Designing a nanobody against MtrB

The site on MtrB, the transcription attenuation protein of Bacillus subtilis, is built largely from beta strands, where nonpolar side chains lie among charged and polar ones. A binder has to cover the greasy surface while finding partners for any polar groups it takes away from water. All structures and outcomes here are computed predictions, and none has been tested at the bench.

The target sequence: MNQKHSSDFVVIKAVEDGVNVIGLTRGTDTKFHHSEKLDKGEVIIAQFTEHTSAIKVRGEALIQTAYGEMKSEKK

The starting nanobody: QLQLVESGGGLVQAGGSMRLSCAASGTENIAFMGWHRQAPGKQRELVARIFNDFIDYDDSVKGRFTISRDNTKNTVYLQMNSLKVEDTAVYYCAATVLVPNEPFKTKRYWGQGTQVTVSS

Co-folded model of the target and the binder:
Amino acid sequence: MNQKHSSDFVVIKAVEDGVNVIGLTRGTDTKFHHSEKLDKGEVIIAQFTEHTSAIKVRGEALIQTAYGEMKSEKK
Amino acid sequence: QLQLVESGGGLVQAGGSMRLSCAASGTENIAFMGWHRQAPGKQRELVARIFNDFIDYDDSVKGRFTISRDNTKNTVYLQMNSLKVEDTAVYYCAATVLVPNEPFKTKRYWGQGTQVTVSS
């Protein structure tokens, strides 16, 4: 019916150097963490997929979601 | 399969204003649209980008430039006010699309660029 919004993703902007963005990637036979490192001012898009259920952010970053902005803690 | 068509640009006196526009056509799922610029002898740098209510400006243009998007036309605009000679650059429209089923992969499309020259 209606409801699928434009995409299930978040936008993450690092507020400090060395922010890590970690995703759980799952397949039928594969589980592993994807990790991306951001320095201050860098932005990444983290997409929730059928097999990616969580995005973890270590370090201070601004996180833009469909429901609003949130801020992660300093490392 | 995304094409970006830029318009605007040209010569303007310092203190003046100019508006750039960029229309996206194609079937890709676009996350960000925005503008980058490359001045002579410098690396291409972000100017502004937009997704829904998320807007990100480079510090050098805050308060002077405004990005907006018409979602019905998949078109992004950059209103540039209080232009300075330092704003002289080639301005590139950019669109960032999501790669299906890849949590961190995106693909970026660029326009061909439009020259903005600010004279004193």
């Amino acid at each position: 019916m209606n409801q699928k919004h434009s995409s299930d993703f978040v936008v993450i902007k690092a507020v400090e150097d060395g922010v890590n963005v970690i995703g759980l990637t799952r397949g039928t036979d594969t589980k592993f963490h994807h990790s991306e490192k951001l320095d201050k001012g860098e932005v990444i898009i983290a997409q929730f997929t059928e097999h990616t259920s969580a995005i973890k952010v270590r370090g201070e970053a601004l996180i833009q979601t469909a429901y609003g902005e949130m801020k992660s803690e300093k490392k | 399969q995304l094409q970006l068509v830029e318009s605007g640009g040209g010569l303007v006196q310092a203190g003046g204003s100019m508006r750039l526009s960029c229309a996206a056509s194609g079937t890709e799922n676009i996350a960000f649209m925005g503008w980058h610029r490359q001045a002579p002898g410098k690396q291409r740098e972000l100017v502004a980008r937009i997704f829904n209510d998320f807007i990100d400006y480079d510090d050098s243009v805050k308060g002077r430039f405004t990005i907006s998007r018409d979602n019905t036309k998949n078109t992004v605009y950059l209103q540039m006010n209080s232009l300075k000679v330092e704003d002289t650059a080639v301005y590139y429209c950019a669109a960032t699309v999501l790669v299906p089923n890849e949590p961190f992969k995106t693909k970026r499309y660029w326009g061909q660029g439009t020259q903005v020259t600010v004279s004193s």

Numbering is sequential along each chain and follows no antibody scheme. Each candidate is made from the best design so far, the template, and compared with it.

We begin with F51->Y in CDR2, where the phenylalanine rests against target F9. Predicted binding is about the same, and the template stays. The tyrosine keeps that contact and hydrogen bonds to target S7, but binder A31 and L98 lose some packing, which may offset any gain.

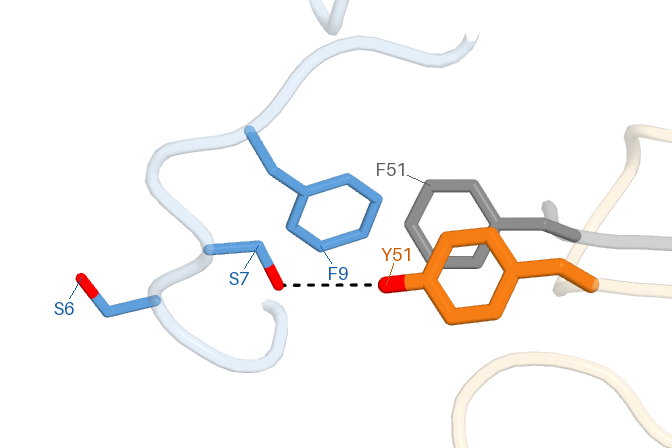
F51->Y beside target S6, S7 and F9, with the old side chain gray, the new one orange and target residues blue. Only one of the repeated predictions is pictured each time, with dashes for its possible hydrogen bonds; the text goes by what most predictions agree on, which may be fewer bonds.

N29->R changes a CDR1 asparagine that only grazes target S6. This candidate is predicted to bind slightly more strongly and becomes the template. The arginine forms a salt bridge with target D8, a plausible source of the small gain.

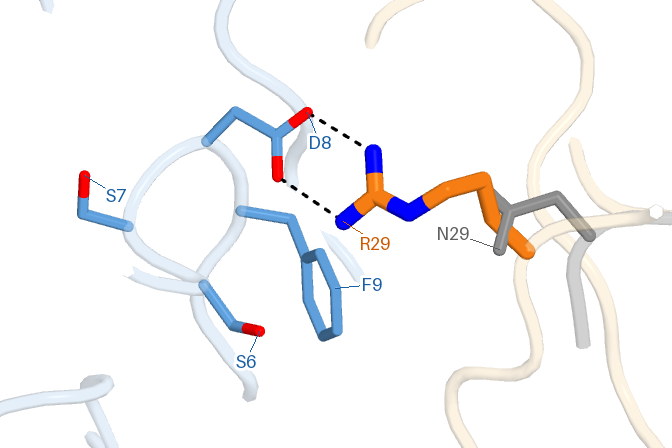
N29->R with target S6, S7, D8 and F9.

In CDR3, F104->H replaces a ring lying against target V21, G23, H34, E36, I44 and A46. Predicted binding is weaker, so phenylalanine stays. Histidine hydrogen bonds to target H34 and the backbone of I45, but loses V21 and G23. The polar bonds apparently do not repay the loss of nonpolar packing.

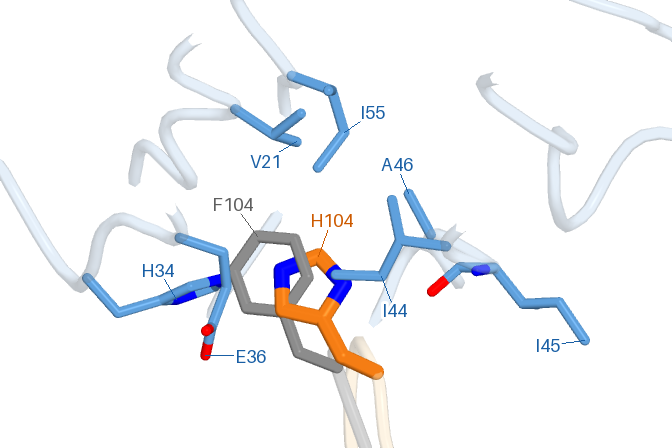
F104->H among target V21, H34, E36, I44, I45, A46 and I55.

The next candidate combines F32->L/F54->L/E102->R. In CDR1, F32 covers target V11, V43 and I45; in CDR2, F54 meets target V11, K13 and Q64; in CDR3, the E102 backbone hydrogen bonds to target Q47. Predicted binding is stronger, and all three substitutions are carried forward. L32 retains target I45, L54 retains target K13 and Q64, and R102 just brushes target Q47 and T49. Elsewhere, binder R49 gains a hydrogen bond to the backbone of target G41, while binder D56 and T96 pack against target K13 and I45, respectively. Smaller side chains may let their neighbors settle closer, though no single substitution can take the credit.

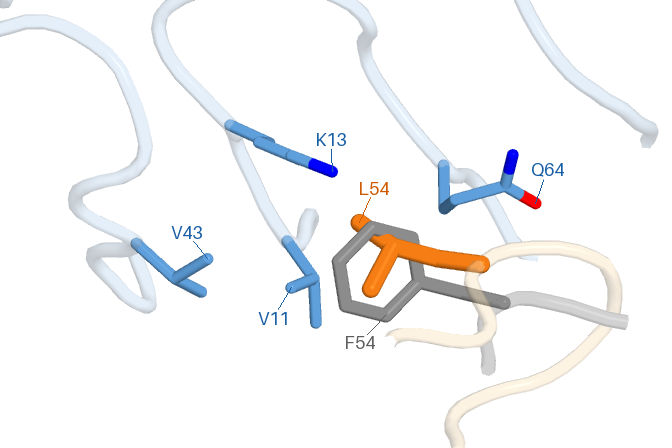
F54->L with target V11, K13, V43 and Q64.

T27->S removes a methyl group from a CDR1 residue that has no lasting contact with the target. There is little change in predicted binding, and the template keeps threonine. Serine finds no steady partner either, which probably explains the indifference.

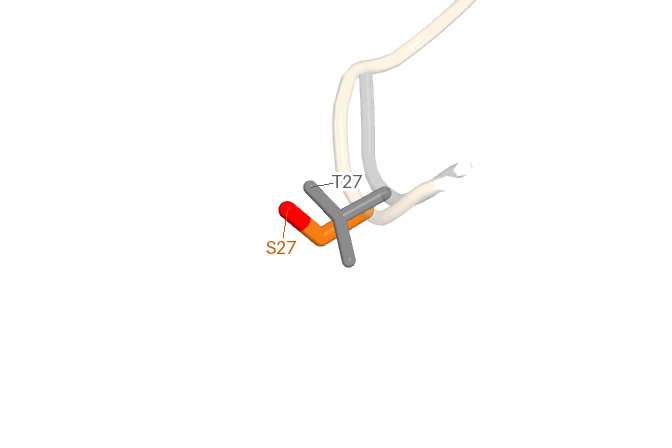
T27->S, with no target residue near enough to draw.

R29->N restores the original CDR1 residue, replacing an arginine that now lies against target H5 and F9. Predicted binding holds roughly level, and R29 remains. The asparagine only skims target F9. Arginine's earlier advantage seems to depend on context, since this template lacks the salt bridge to target D8.

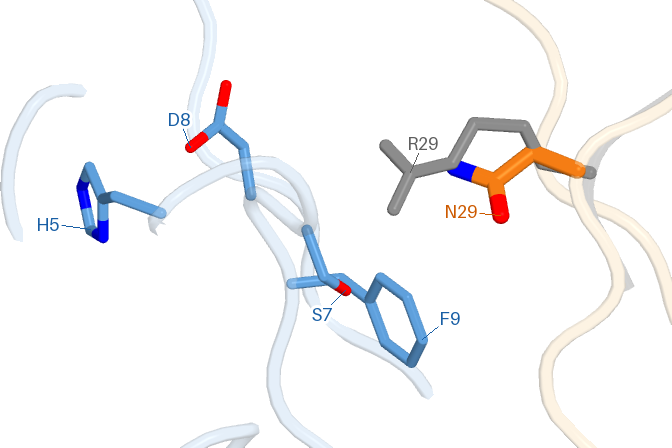
R29->N near target H5, S7, D8 and F9.

N101->L alters a CDR3 residue in glancing contact with target Q47 and T49. The result is slightly weaker predicted binding, and the substitution is dropped. Leucine touches the same pair just as lightly, so it probably buries little of its greasy surface. CDR1 gains contacts at the target's N terminus while binder F104 loses target E36, leaving the cause uncertain.

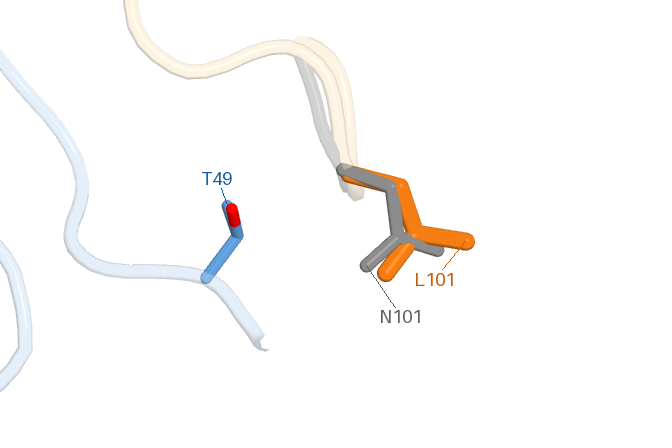
N101->L beside target T49.

R49->L replaces the CDR2 arginine that lies along target V43 and hydrogen bonds to the backbone of G41. Predicted binding weakens, and arginine is retained. Leucine cannot make that bond and scarcely reaches target V43, suggesting that both the length and the polar tip of arginine matter.

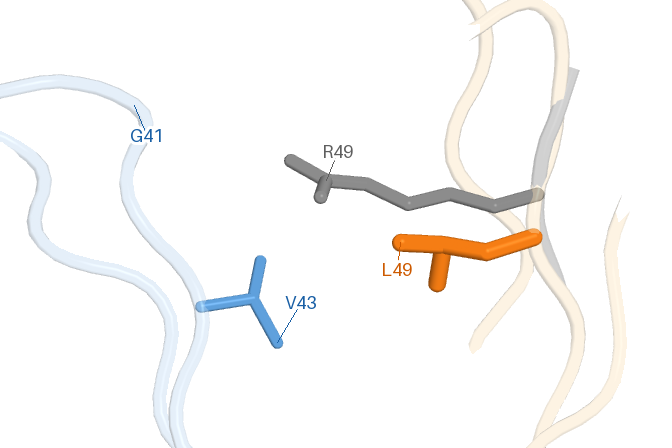
R49->L with target G41 and V43.

A31->L/F51->I/T96->G changes all three CDRs. In the template, A31 touches target F9 and I45, F51 covers target F9, V11 and Q64, and T96 meets target I45. Binding is predicted to be far weaker, and the template stands. The candidate cannot be placed reliably on the target, so there are no new contacts to read. Crowding at binder position 31, loss of the ring at 51 and lost packing at 96 are all possible causes that cannot be separated here.

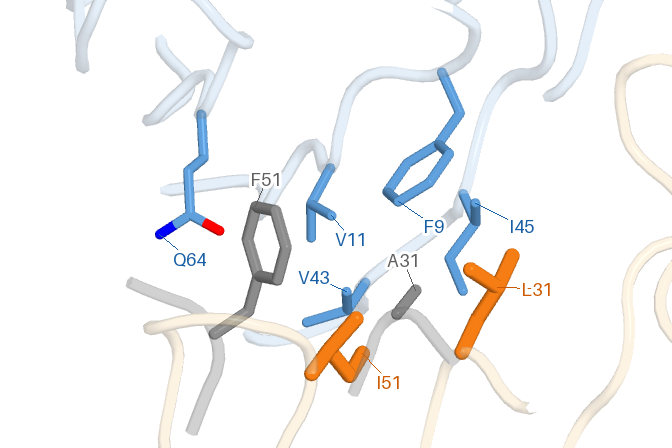
F51->I and A31->L with target F9, V11, V43, I45 and Q64.

F51->L changes only that CDR2 ring, which spans target F9, V11 and Q64. Predicted binding is far weaker, so F51 stays. Leucine still reaches target F9 and V11 but misses Q64. Binder A31 also loses its packing, and binder R49 its bond to target G41, although new hydrogen bonds appear elsewhere. A broad, flat ring may be needed to seat the surrounding residues.

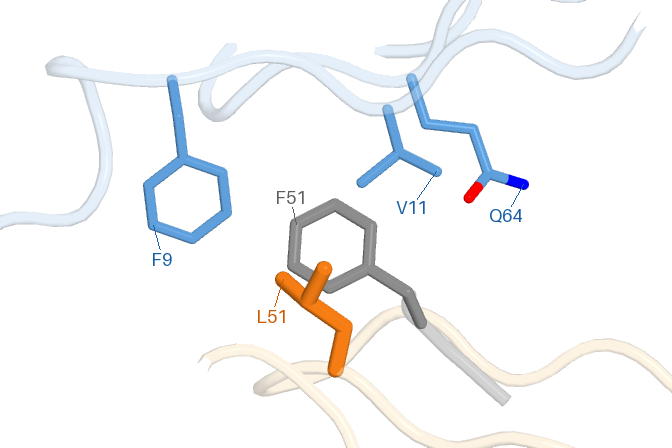
F51->L against target F9, V11 and Q64.

L98->W enlarges a CDR3 side chain that contacts target F9, I45 and Q47. This candidate has far weaker predicted binding and is set aside. No trustworthy arrangement of the complex emerges. The indole may simply be too large for the space leucine occupies.

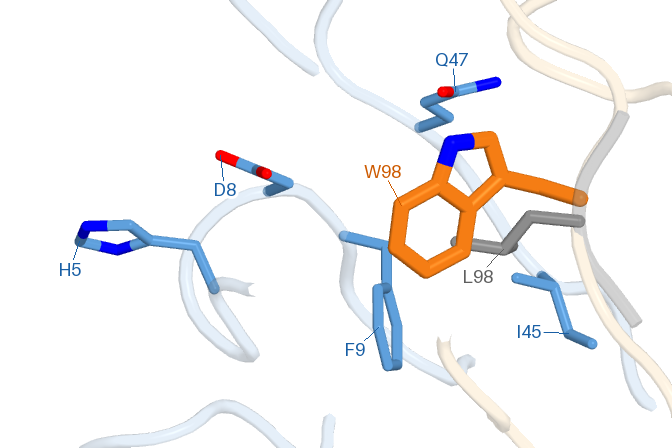
L98->W with target H5, D8, F9, I45 and Q47.

Further along CDR3, P103->L replaces a proline that rests on target T49 and T52 and shares a backbone hydrogen bond with Q47. Predicted binding strengthens, making this the new template. Leucine preserves the bond and packs instead against target H34, A46 and I55, while the backbones of binder N101 and R102 gain hydrogen bonds to target Q47. The gain probably reflects better nonpolar packing, perhaps helped by freeing the loop from proline's constraint.

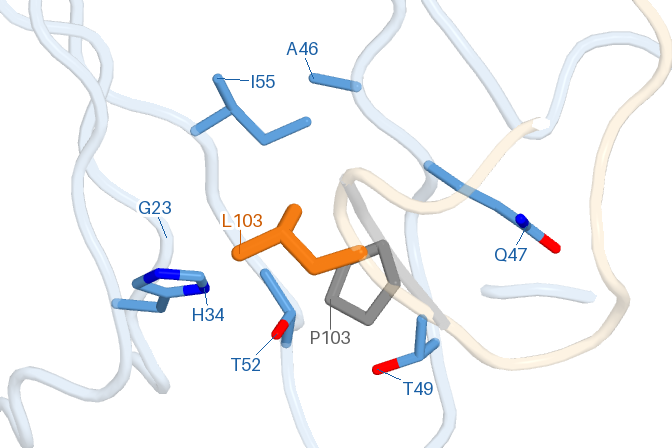
P103->L among target G23, H34, A46, Q47, T49, T52 and I55.

F51->Y is now tried on this template, where the phenylalanine contacts target F9, V11 and Q64. Predicted binding is essentially unchanged, and phenylalanine is kept. Tyrosine holds the same partners, consistent with the aromatic ring being what matters and the hydroxyl adding little.

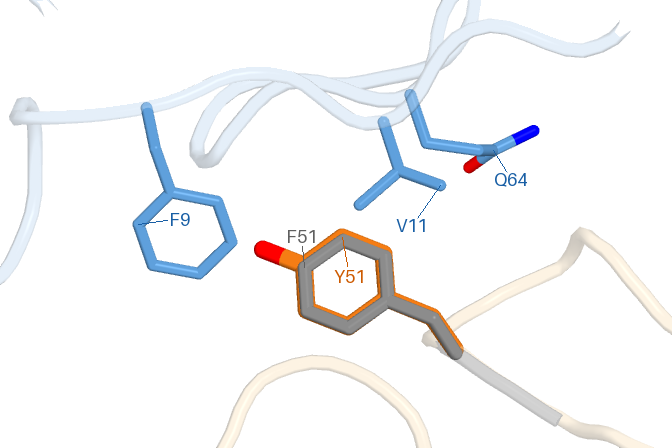
F51->Y against target F9, V11 and Q64.

L54->F returns the original ring to a CDR2 position where leucine touches target K13 and Q64. The two designs are about equal in predicted binding, so leucine stays. Phenylalanine adds target V11 and V43 and a backbone hydrogen bond to Q64, but binder A31, R49 and D56 lose contacts, possibly an even trade. At least in this background, leucine has no clear advantage.

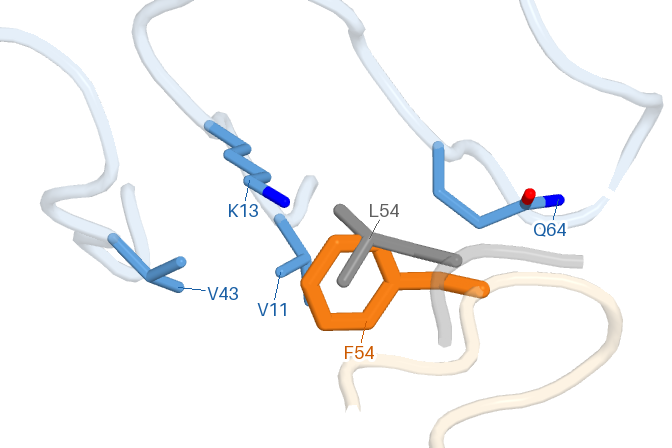
L54->F with target V11, K13, V43 and Q64.

L54->I swaps the same leucine, against target K13 and Q64, for its isomer. Predicted binding comes out weaker, and the template is unchanged. Isoleucine touches target V11, I12, K13, L62 and Q64, yet binder R49, D56 and N101 lose contacts. Phenylalanine caused some of the same losses without penalty, so the contacts do not fully explain this; branching next to the backbone may fit poorly.

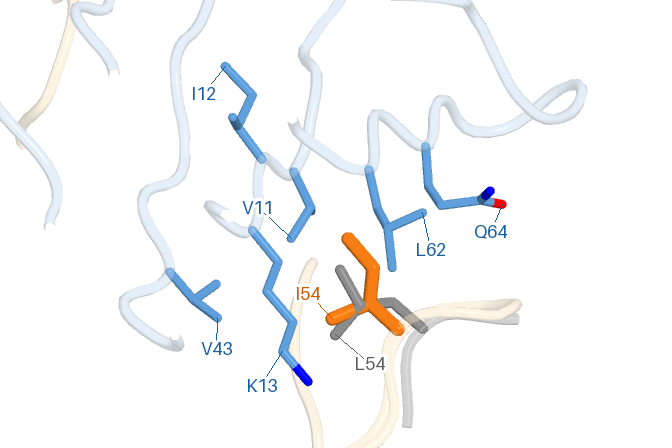
L54->I among target V11, I12, K13, V43, L62 and Q64.

The best design carries N29->R/F32->L/F54->L/E102->R/P103->L. Its predicted binding is far stronger than that of the starting nanobody, with moderate confidence in the modelled interface.

Its sequence: QLQLVESGGGLVQAGGSMRLSCAASGTERIALMGWHRQAPGKQRELVARIFNDLIDYDDSVKGRFTISRDNTKNTVYLQMNSLKVEDTAVYYCAATVLVPNRLFKTKRYWGQGTQVTVSS

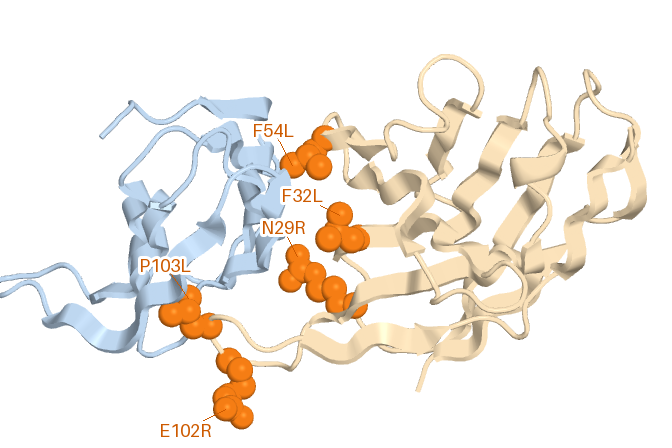
The whole final complex, with the target pale blue, the binder pale orange and side chains that differ from the start as orange spheres.

The predictions favor a binder that covers two largely nonpolar patches and secures them with polar contacts. Around target F9, V11 and I45, they favor an aromatic ring, phenylalanine or tyrosine, at binder position 51 and leucine at 98, with binder A31, L32, T96 and T106 packing alongside. Around target H34 and A46, they favor leucine at binder position 103 and phenylalanine at 104. The polar links run from the CDR3 backbone to target Q47, from binder R49 to the backbone of target G41, and from binder D56, which was never varied, to target K13.

Binder position 54 accepts leucine or phenylalanine, position 27 accepts threonine or serine, and arginine at 29 offers at most a small benefit. The predictions argue against leucine at 51 or 49, tryptophan at 98, histidine at 104, isoleucine at 54 and, mildly, leucine at 101. New hydrogen bonds or extra contacts are not enough when the existing packing is lost to make them.